# Substitutions in a nanobody against a DUF5615 domain-containing protein

How does a binder grip a surface where opposite charges sit side by side, among tryptophans, leucines and a glycine-containing loop? Charged groups need partners to compensate for any water they lose, while nonpolar groups need a close fit. That is the problem posed by this site on a bacterial DUF5615 domain-containing protein. Nothing here is measured experimentally: all structures and binding effects are computational predictions.

Target sequence: MKILLDNCVDWRLARSLPDHEVAHARELGWQALTNGRLLTAAEEDGFAVIVTVDKNFRFQQNPDGRSISVVTLSPVLVKLEELLPLIPQLNEVLAKLEAGSFTVIN

Starting nanobody: QVQLVESGGGLVQPGGSLRLSCAASGFTLRNYAVNWYRQVPGQGLEWVTSIGIYGTTVYADSVKGRFTVSRDNPKSTVSLQMNSLKPEDTGVYYCMADHPYDDDDKHWGQGTQVTVSS

The two are predicted to dock like this:
Amino acid sequence: MKILLDNCVDWRLARSLPDHEVAHARELGWQALTNGRLLTAAEEDGFAVIVTVDKNFRFQQNPDGRSISVVTLSPVLVKLEELLPLIPQLNEVLAKLEAGSFTVIN
Amino acid sequence: QVQLVESGGGLVQPGGSLRLSCAASGFTLRNYAVNWYRQVPGQGLEWVTSIGIYGTTVYADSVKGRFTVSRDNPKSTVSLQMNSLKPEDTGVYYCMADHPYDDDDKHWGQGTQVTVSS
Repeated sequence: MKILLDNCVDWRLARSLPDHEVAHARELGWQALTNGRLLTAAEEDGFAVIVTVDKNFRFQQNPDGRSISVVTLSPVLVKLEELLPLIPQLNEVLAKLEAGSFTVIN
Repeated sequence: QVQLVESGGGLVQPGGSLRLSCAASGFTLRNYAVNWYRQVPGQGLEWVTSIGIYGTTVYADSVKGRFTVSRDNPKSTVSLQMNSLKPEDTGVYYCMADHPYDDDDKHWGQGTQVTVSS
């Protein structure tokens, strides 16, 4: 599926998602977008899911009714070595992903 | 020598147009996202628009429908076409090239003045 990694997600995480089409917000010039703008831009560009570490995303935006979903990775520290252990659970969520869903992984 | 240089600024009447250019030398612009910012008098630095390495564009609400950003990778340039200019568009316009994979690999231009005045 087409996955957008939010600006604060380490771009190297894409190496752990080889079966997906992964883009990073910084590649697209989207690093300055607010969460609402990011959601709309990603949906219009055909992304199925935004993967973020922004714990406040769900309080700012609701993807319900959209074609795009949001998955929040909630490590103790936002570092690659704390994101990598979440990949098995992320893959399970992505395999069962429903449009417009919001999921938190910790 | 690595440089990013803006050009095309000037004085224009409300409703007029300008085309800004952002030219890179000494590095390959195609590998960079390019951002336009402006310093508006009495306000901080304001993001205007960005163009990604694959050509995806995004605009601030204040300029959407009036401004168009484009890139010409063979020429190592990015252009900002500014139409229907308003006095509130007055400011110093900066381009910034940002490498998506290297936080330390950023290049700022020195800015070009745009003045919209009746």

Numbering is sequential along each chain rather than following an antibody scheme, and every substitution is in the binder.

In the binder's CDR2 loop, S50 hydrogen-bonds to the backbone of target G29, I53 and Y54 lie against target E27, and T56 and V58 meet target W30. In CDR3, D98 and D103 form salt bridges with target R26, while Y101 reaches target W11 and E27. This design is the first lead, and each mutant is built from and compared with the current lead.

1. According to the prediction, S to I at position 50 with T to K at position 56 makes the binder far worse at holding the target. Isoleucine lacks the hydroxyl that serine offers target G29, and lysine replaces a small neighbor of target W30. No reliable pose emerges, so neither substitution can be singled out.

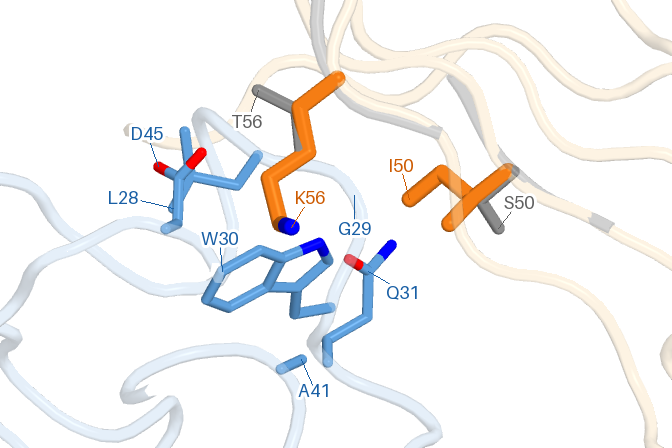
Substitutions S to I at 50 and T to K at 56, overlaid on the earlier pose near target G29, W30 and D45, with old side chains gray, new ones orange and target residues blue. In every panel, a dashed line is a polar contact in that particular model; the description keeps to bonds found in a majority of the models.

2. The short version for N to Q at position 35, I to Y at position 53 and D to T at position 98: likely much worse binding. Threonine cannot keep the salt bridge to target R26, and the other substitutions add bulk near target E27, G29 and Q31. Either effect could matter, but the mutant cannot be placed with confidence.

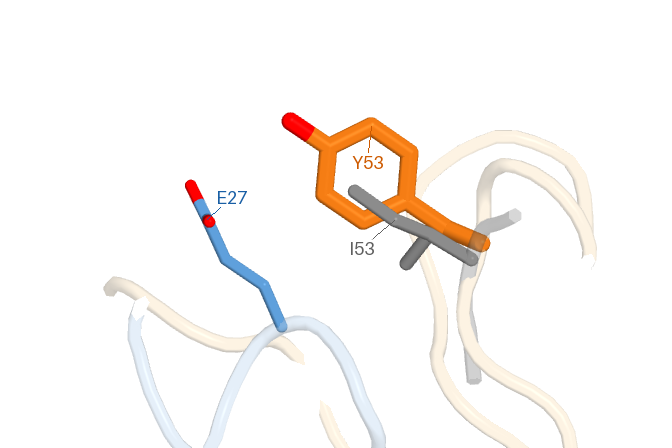
Substitution I to Y at 53, beside target E27.

3. Status of R to S at position 30, T to K at position 56 and Y to R at position 101: predicted affinity improves. Binder K56 forms a salt bridge with target D45. Binder R101 stays against target W11 and replaces a hydrogen bond to target E27 with a salt bridge. Position 30, in CDR1, makes no lasting contact either way. The new charge pairs plausibly help, though no substitution is isolated. All three enter the current lead.

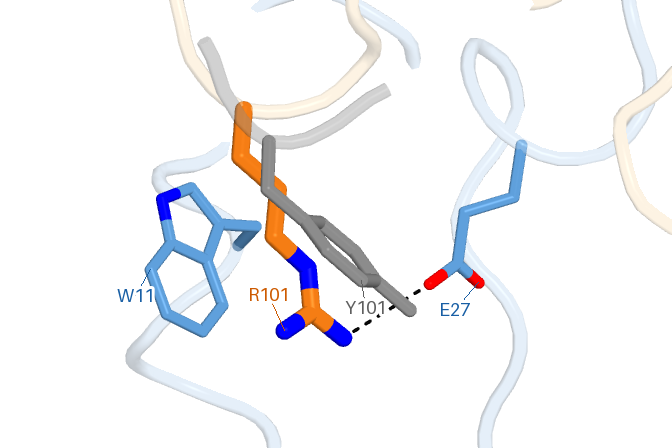
Substitution Y to R at 101, with target W11 and E27.

4. The mutant with P to V at position 100 behaves as an improved binder in the prediction, and becomes the current lead. Both residues rest against target R26 and E27, so the contacts do not explain the gain. Removing proline's ring may let CDR3 settle more comfortably.

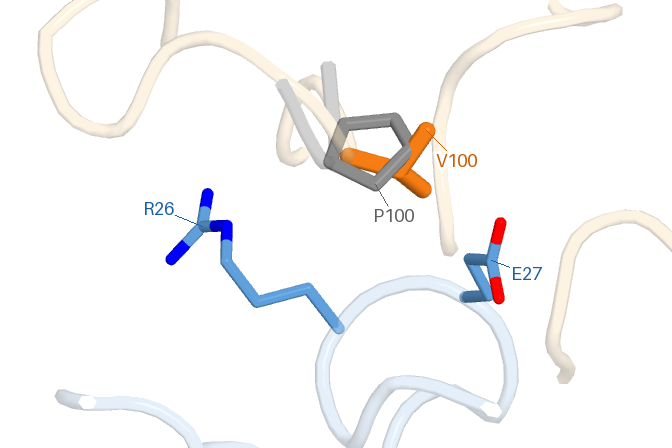
Substitution P to V at 100, with target R26 and E27.

5. Next is N to D at position 31. This mutant is expected to bind about as strongly as the current lead. Neither CDR1 residue steadily touches the target, and although binder R101 gains some packing against target E27, the substitution is not kept.

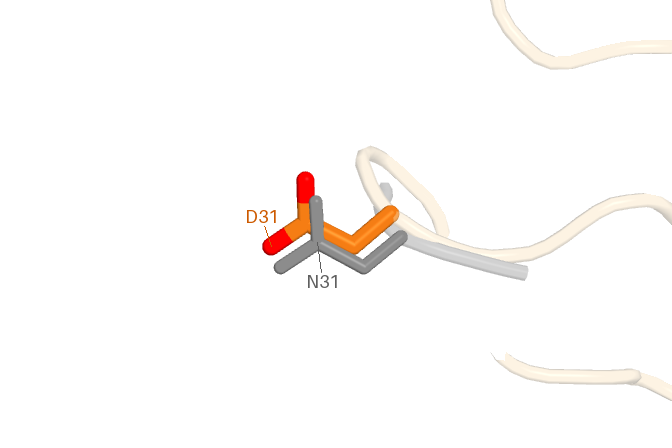
Substitution N to D at 31, with no target residue near enough to draw.

6. In terms of binding, S to D at position 50, V to S at position 100 and D to Y at position 103 make a mutant predicted to be far inferior. The tyrosine gains hydrogen bonds to target H24 and the backbone of target V9 and W11, but gives up the salt bridge to target R26. Also lost are position 50's hydrogen bond to target G29, position 100's packing against target R26 and binder R101's salt bridge. New contacts evidently need not repay the loss of old ones.

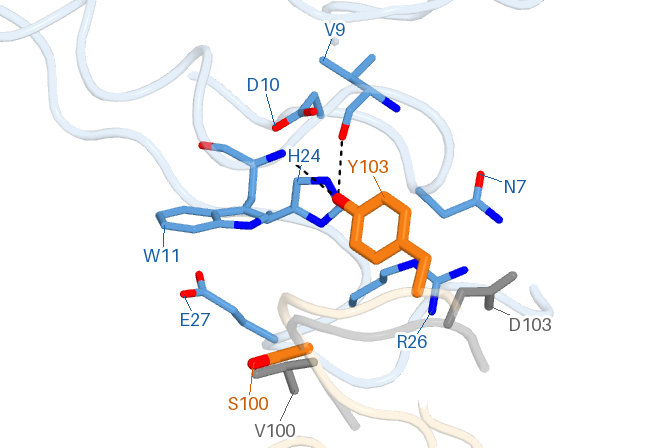
Substitutions D to Y at 103 and V to S at 100, near target W11, H24, R26 and E27.

7. By the prediction, K to V at position 56 with R to F at position 101 leaves the binder much worse at holding the target. There is no dependable pose to inspect, but these nonpolar side chains cannot keep the salt bridges to target D45 and E27, a plausible cause.

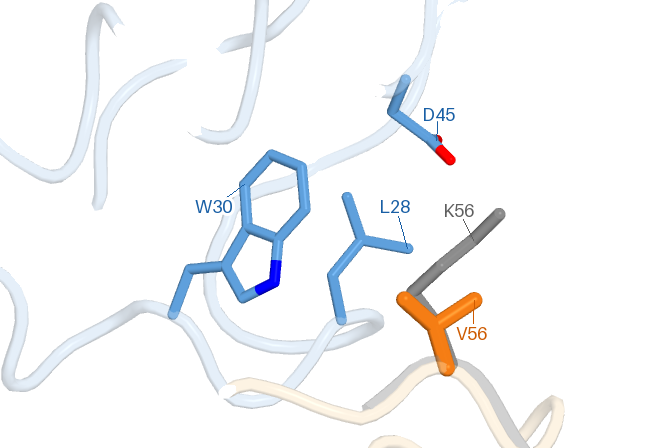
Substitution K to V at 56, with target L28, W30 and D45.

8. In brief, K to T at position 56, H to N at position 99 and V to P at position 100 likely weaken binding. Threonine still meets target W30 but loses the bridge to target D45. Positions 99 and 100 keep their contacts, while binder D98 loses its hydrogen bond to target Q31. Undoing the valine of mutant 4 probably contributes too.

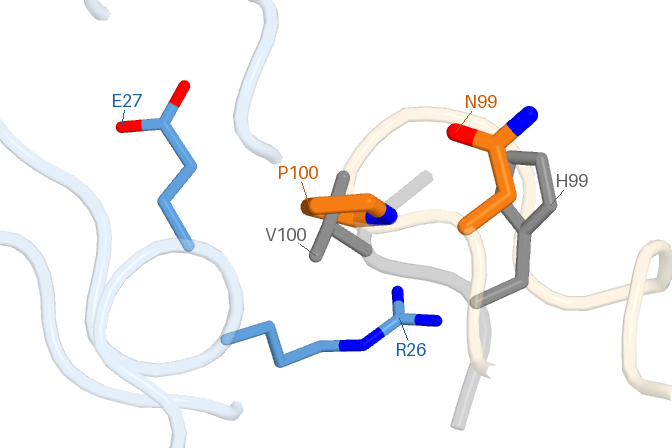
Substitutions V to P at 100 and H to N at 99, with target R26 and E27.

9. Status of Y to I at position 54 with H to N at position 99: predicted affinity diminishes. Isoleucine only grazes target E27, where tyrosine packs, and position 99 loses its backbone hydrogen bond to target R26. The salt bridges of binder D98 and R101 also disappear, suggesting that the disturbance spreads through CDR3.

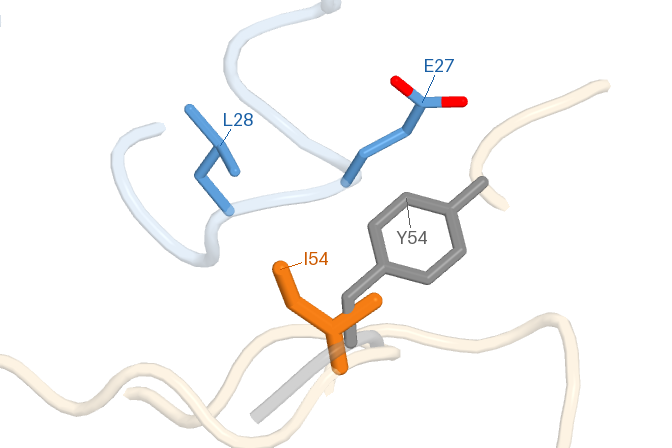
Substitution Y to I at 54, with target E27 and L28.

10. The mutant with G to S at position 52 is modelled as a severely compromised binder, without a trustworthy pose. The glycine only brushes target E27, L28 and G29, yet there may be no room here for a side chain. Alternatively, CDR2 may need a backbone shape that glycine adopts most easily.

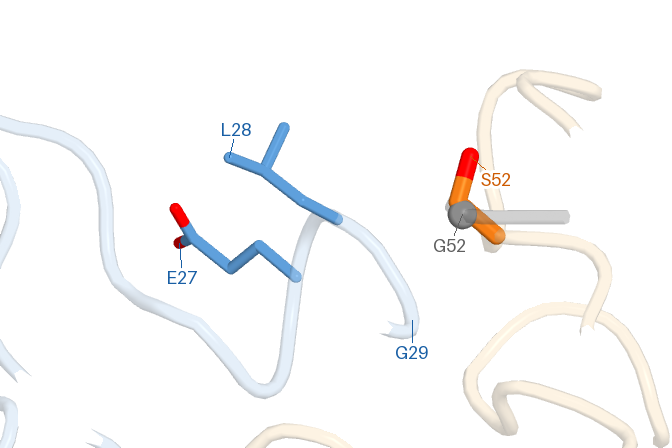
Substitution G to S at 52, with target E27, L28 and G29.

11. Consider G to H at position 52, I to R at position 53 and V to Q at position 100. This mutant is expected to bind far more weakly, and its placement is uncertain. Two nonpolar neighbors of target E27 become polar, although mutant 10 suggests that losing the glycine could be enough.

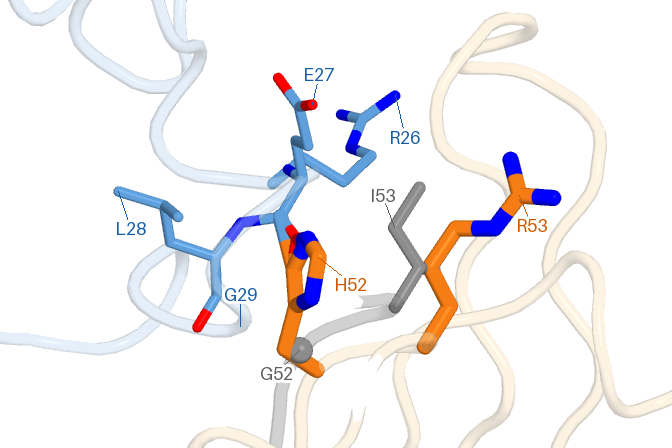
Substitutions G to H at 52 and I to R at 53, with target R26 through G29.

12. For binding the target, S to I at position 50 with D to P at position 103 is predicted to be superior, and both join the current lead. Isoleucine lies against target G29 without serine's hydrogen bond, and proline against target R26 without aspartate's salt bridge. Binder V100 gains a backbone hydrogen bond to target R26, while binder R101 loses its bridge to target E27. A better fit may outweigh the polar losses, but neither substitution is isolated. The pair from mutant 1, I50 and K56, is now present, so its effect appears to depend on the surrounding sequence.

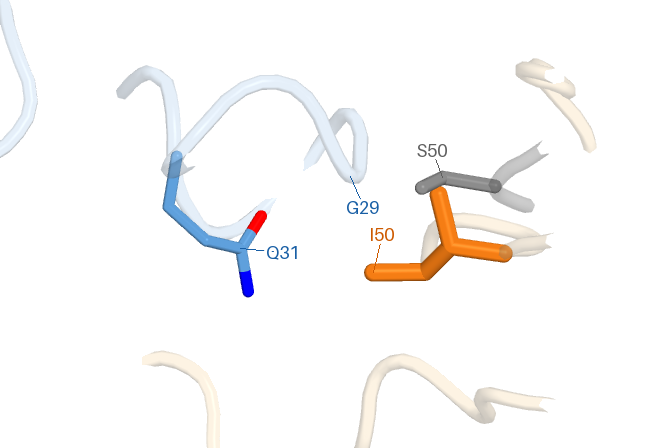
Substitution S to I at 50, with target G29 and Q31.

13. According to the prediction, R to Y at position 101 makes the binder no better or worse at holding the target. Both residues meet target W11, and tyrosine adds packing and a hydrogen bond with target E27 to no clear benefit. Arginine stays.

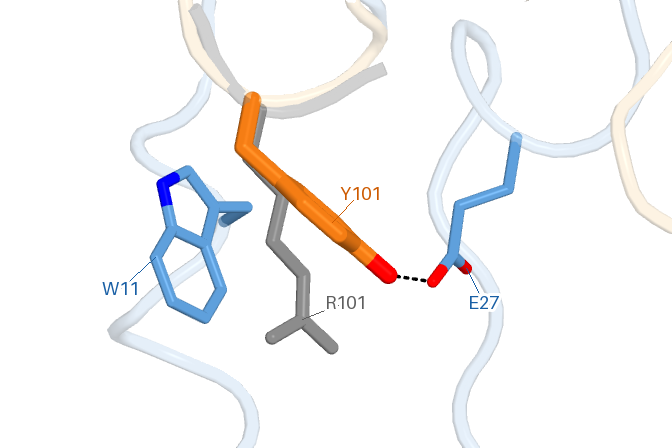
Substitution R to Y at 101, with target W11 and E27.

14. The short version for G to S at position 52, now in the updated lead: likely far worse binding. Again no credible pose results, so the changes at positions 50 and 103 do not seem to relax the need for glycine beside target E27 through G29.

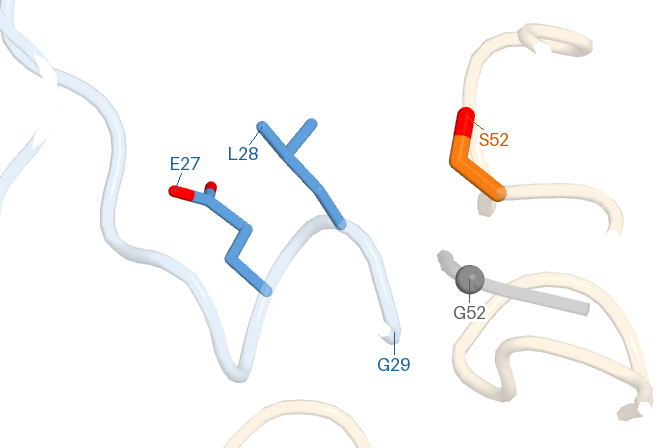
Substitution G to S at 52, beside target E27, L28 and G29.

15. Status of G to F at position 52: computed affinity falls sharply, with no reliable pose. If serine is already too large for this close approach to the target, a phenyl ring should fit no better.

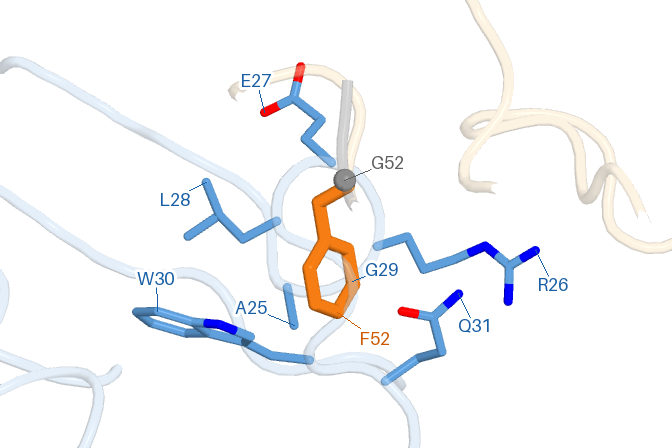
Substitution G to F at 52, overlaid on the earlier pose near target A25 through Q31.

16. The mutant with I to L at position 50 is predicted to be a greatly compromised binder, and cannot be confidently positioned. Leucine matches isoleucine in size but branches farther from the backbone. The contact with target G29 may therefore depend on shape more than on hydrophobicity alone.

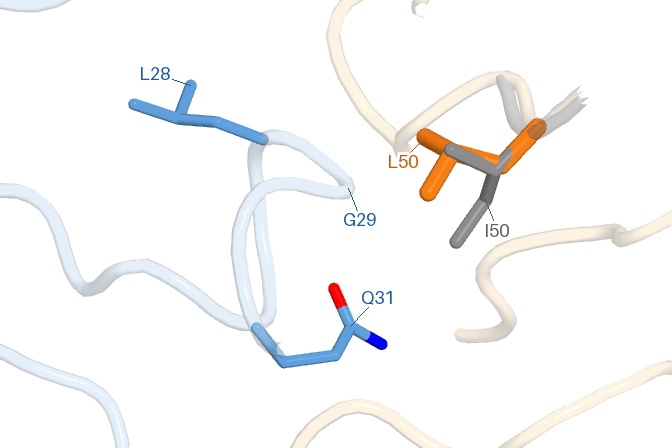
Substitution I to L at 50, overlaid on the earlier pose near target L28, G29 and Q31.

17. Take D to F at position 102. This mutant is expected to bind about as strongly as the current lead, and is not kept. Aspartate only skims target R26 and phenylalanine finds no steady partner, suggesting that this position contributes little.

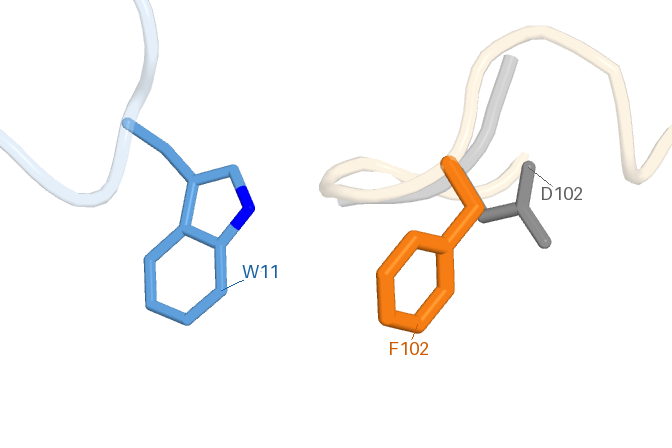
Substitution D to F at 102, with target W11.

The best design overall is mutant 12, which differs from the start by carrying S30, I50, K56, V100, R101 and P103. It is predicted to bind far better than the starting nanobody, with moderate confidence in the modelled interface.

Final sequence: QVQLVESGGGLVQPGGSLRLSCAASGFTLSNYAVNWYRQVPGQGLEWVTIIGIYGKTVYADSVKGRFTVSRDNPKSTVSLQMNSLKPEDTGVYYCMADHVRDPDDKHWGQGTQVTVSS

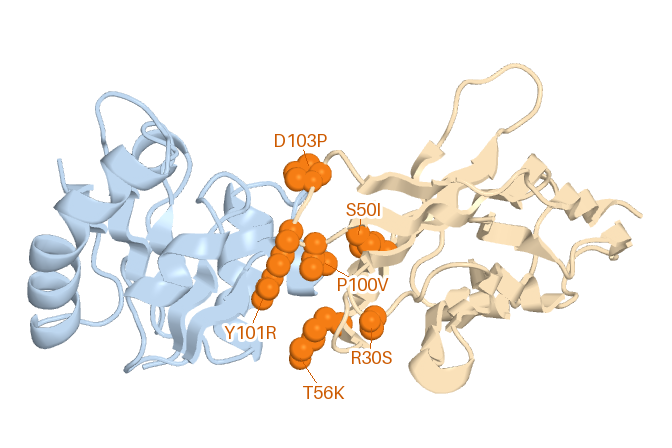
The final complex, with the target pale blue, the binder pale orange and side chains that differ from the start as orange spheres.

The predictions favor a binder that surrounds target R26 and E27. Binder D98 supplies a negative partner for the arginine, H99 and V100 offer it backbone hydrogen bonds, and P103 rests against it. Binder I53, Y54 and V100 cover the glutamate with nonpolar or aromatic surface, and I53 also bonds to its backbone. Valine in place of proline at position 100 is the only gain shown in isolation.

Around this core, the favored binder has glycine at 52, isoleucine at 50 against target G29 when paired with this CDR3, lysine at 56 facing target D45, and arginine or tyrosine at 101 against target W11. Binder positions 31 and 102 tolerate the substitutions tried. The predictions argue against a side chain at 52 or leucine at 50 and, less directly, against combinations that remove the charges at 56 or 98 or the aromatic ring at 54.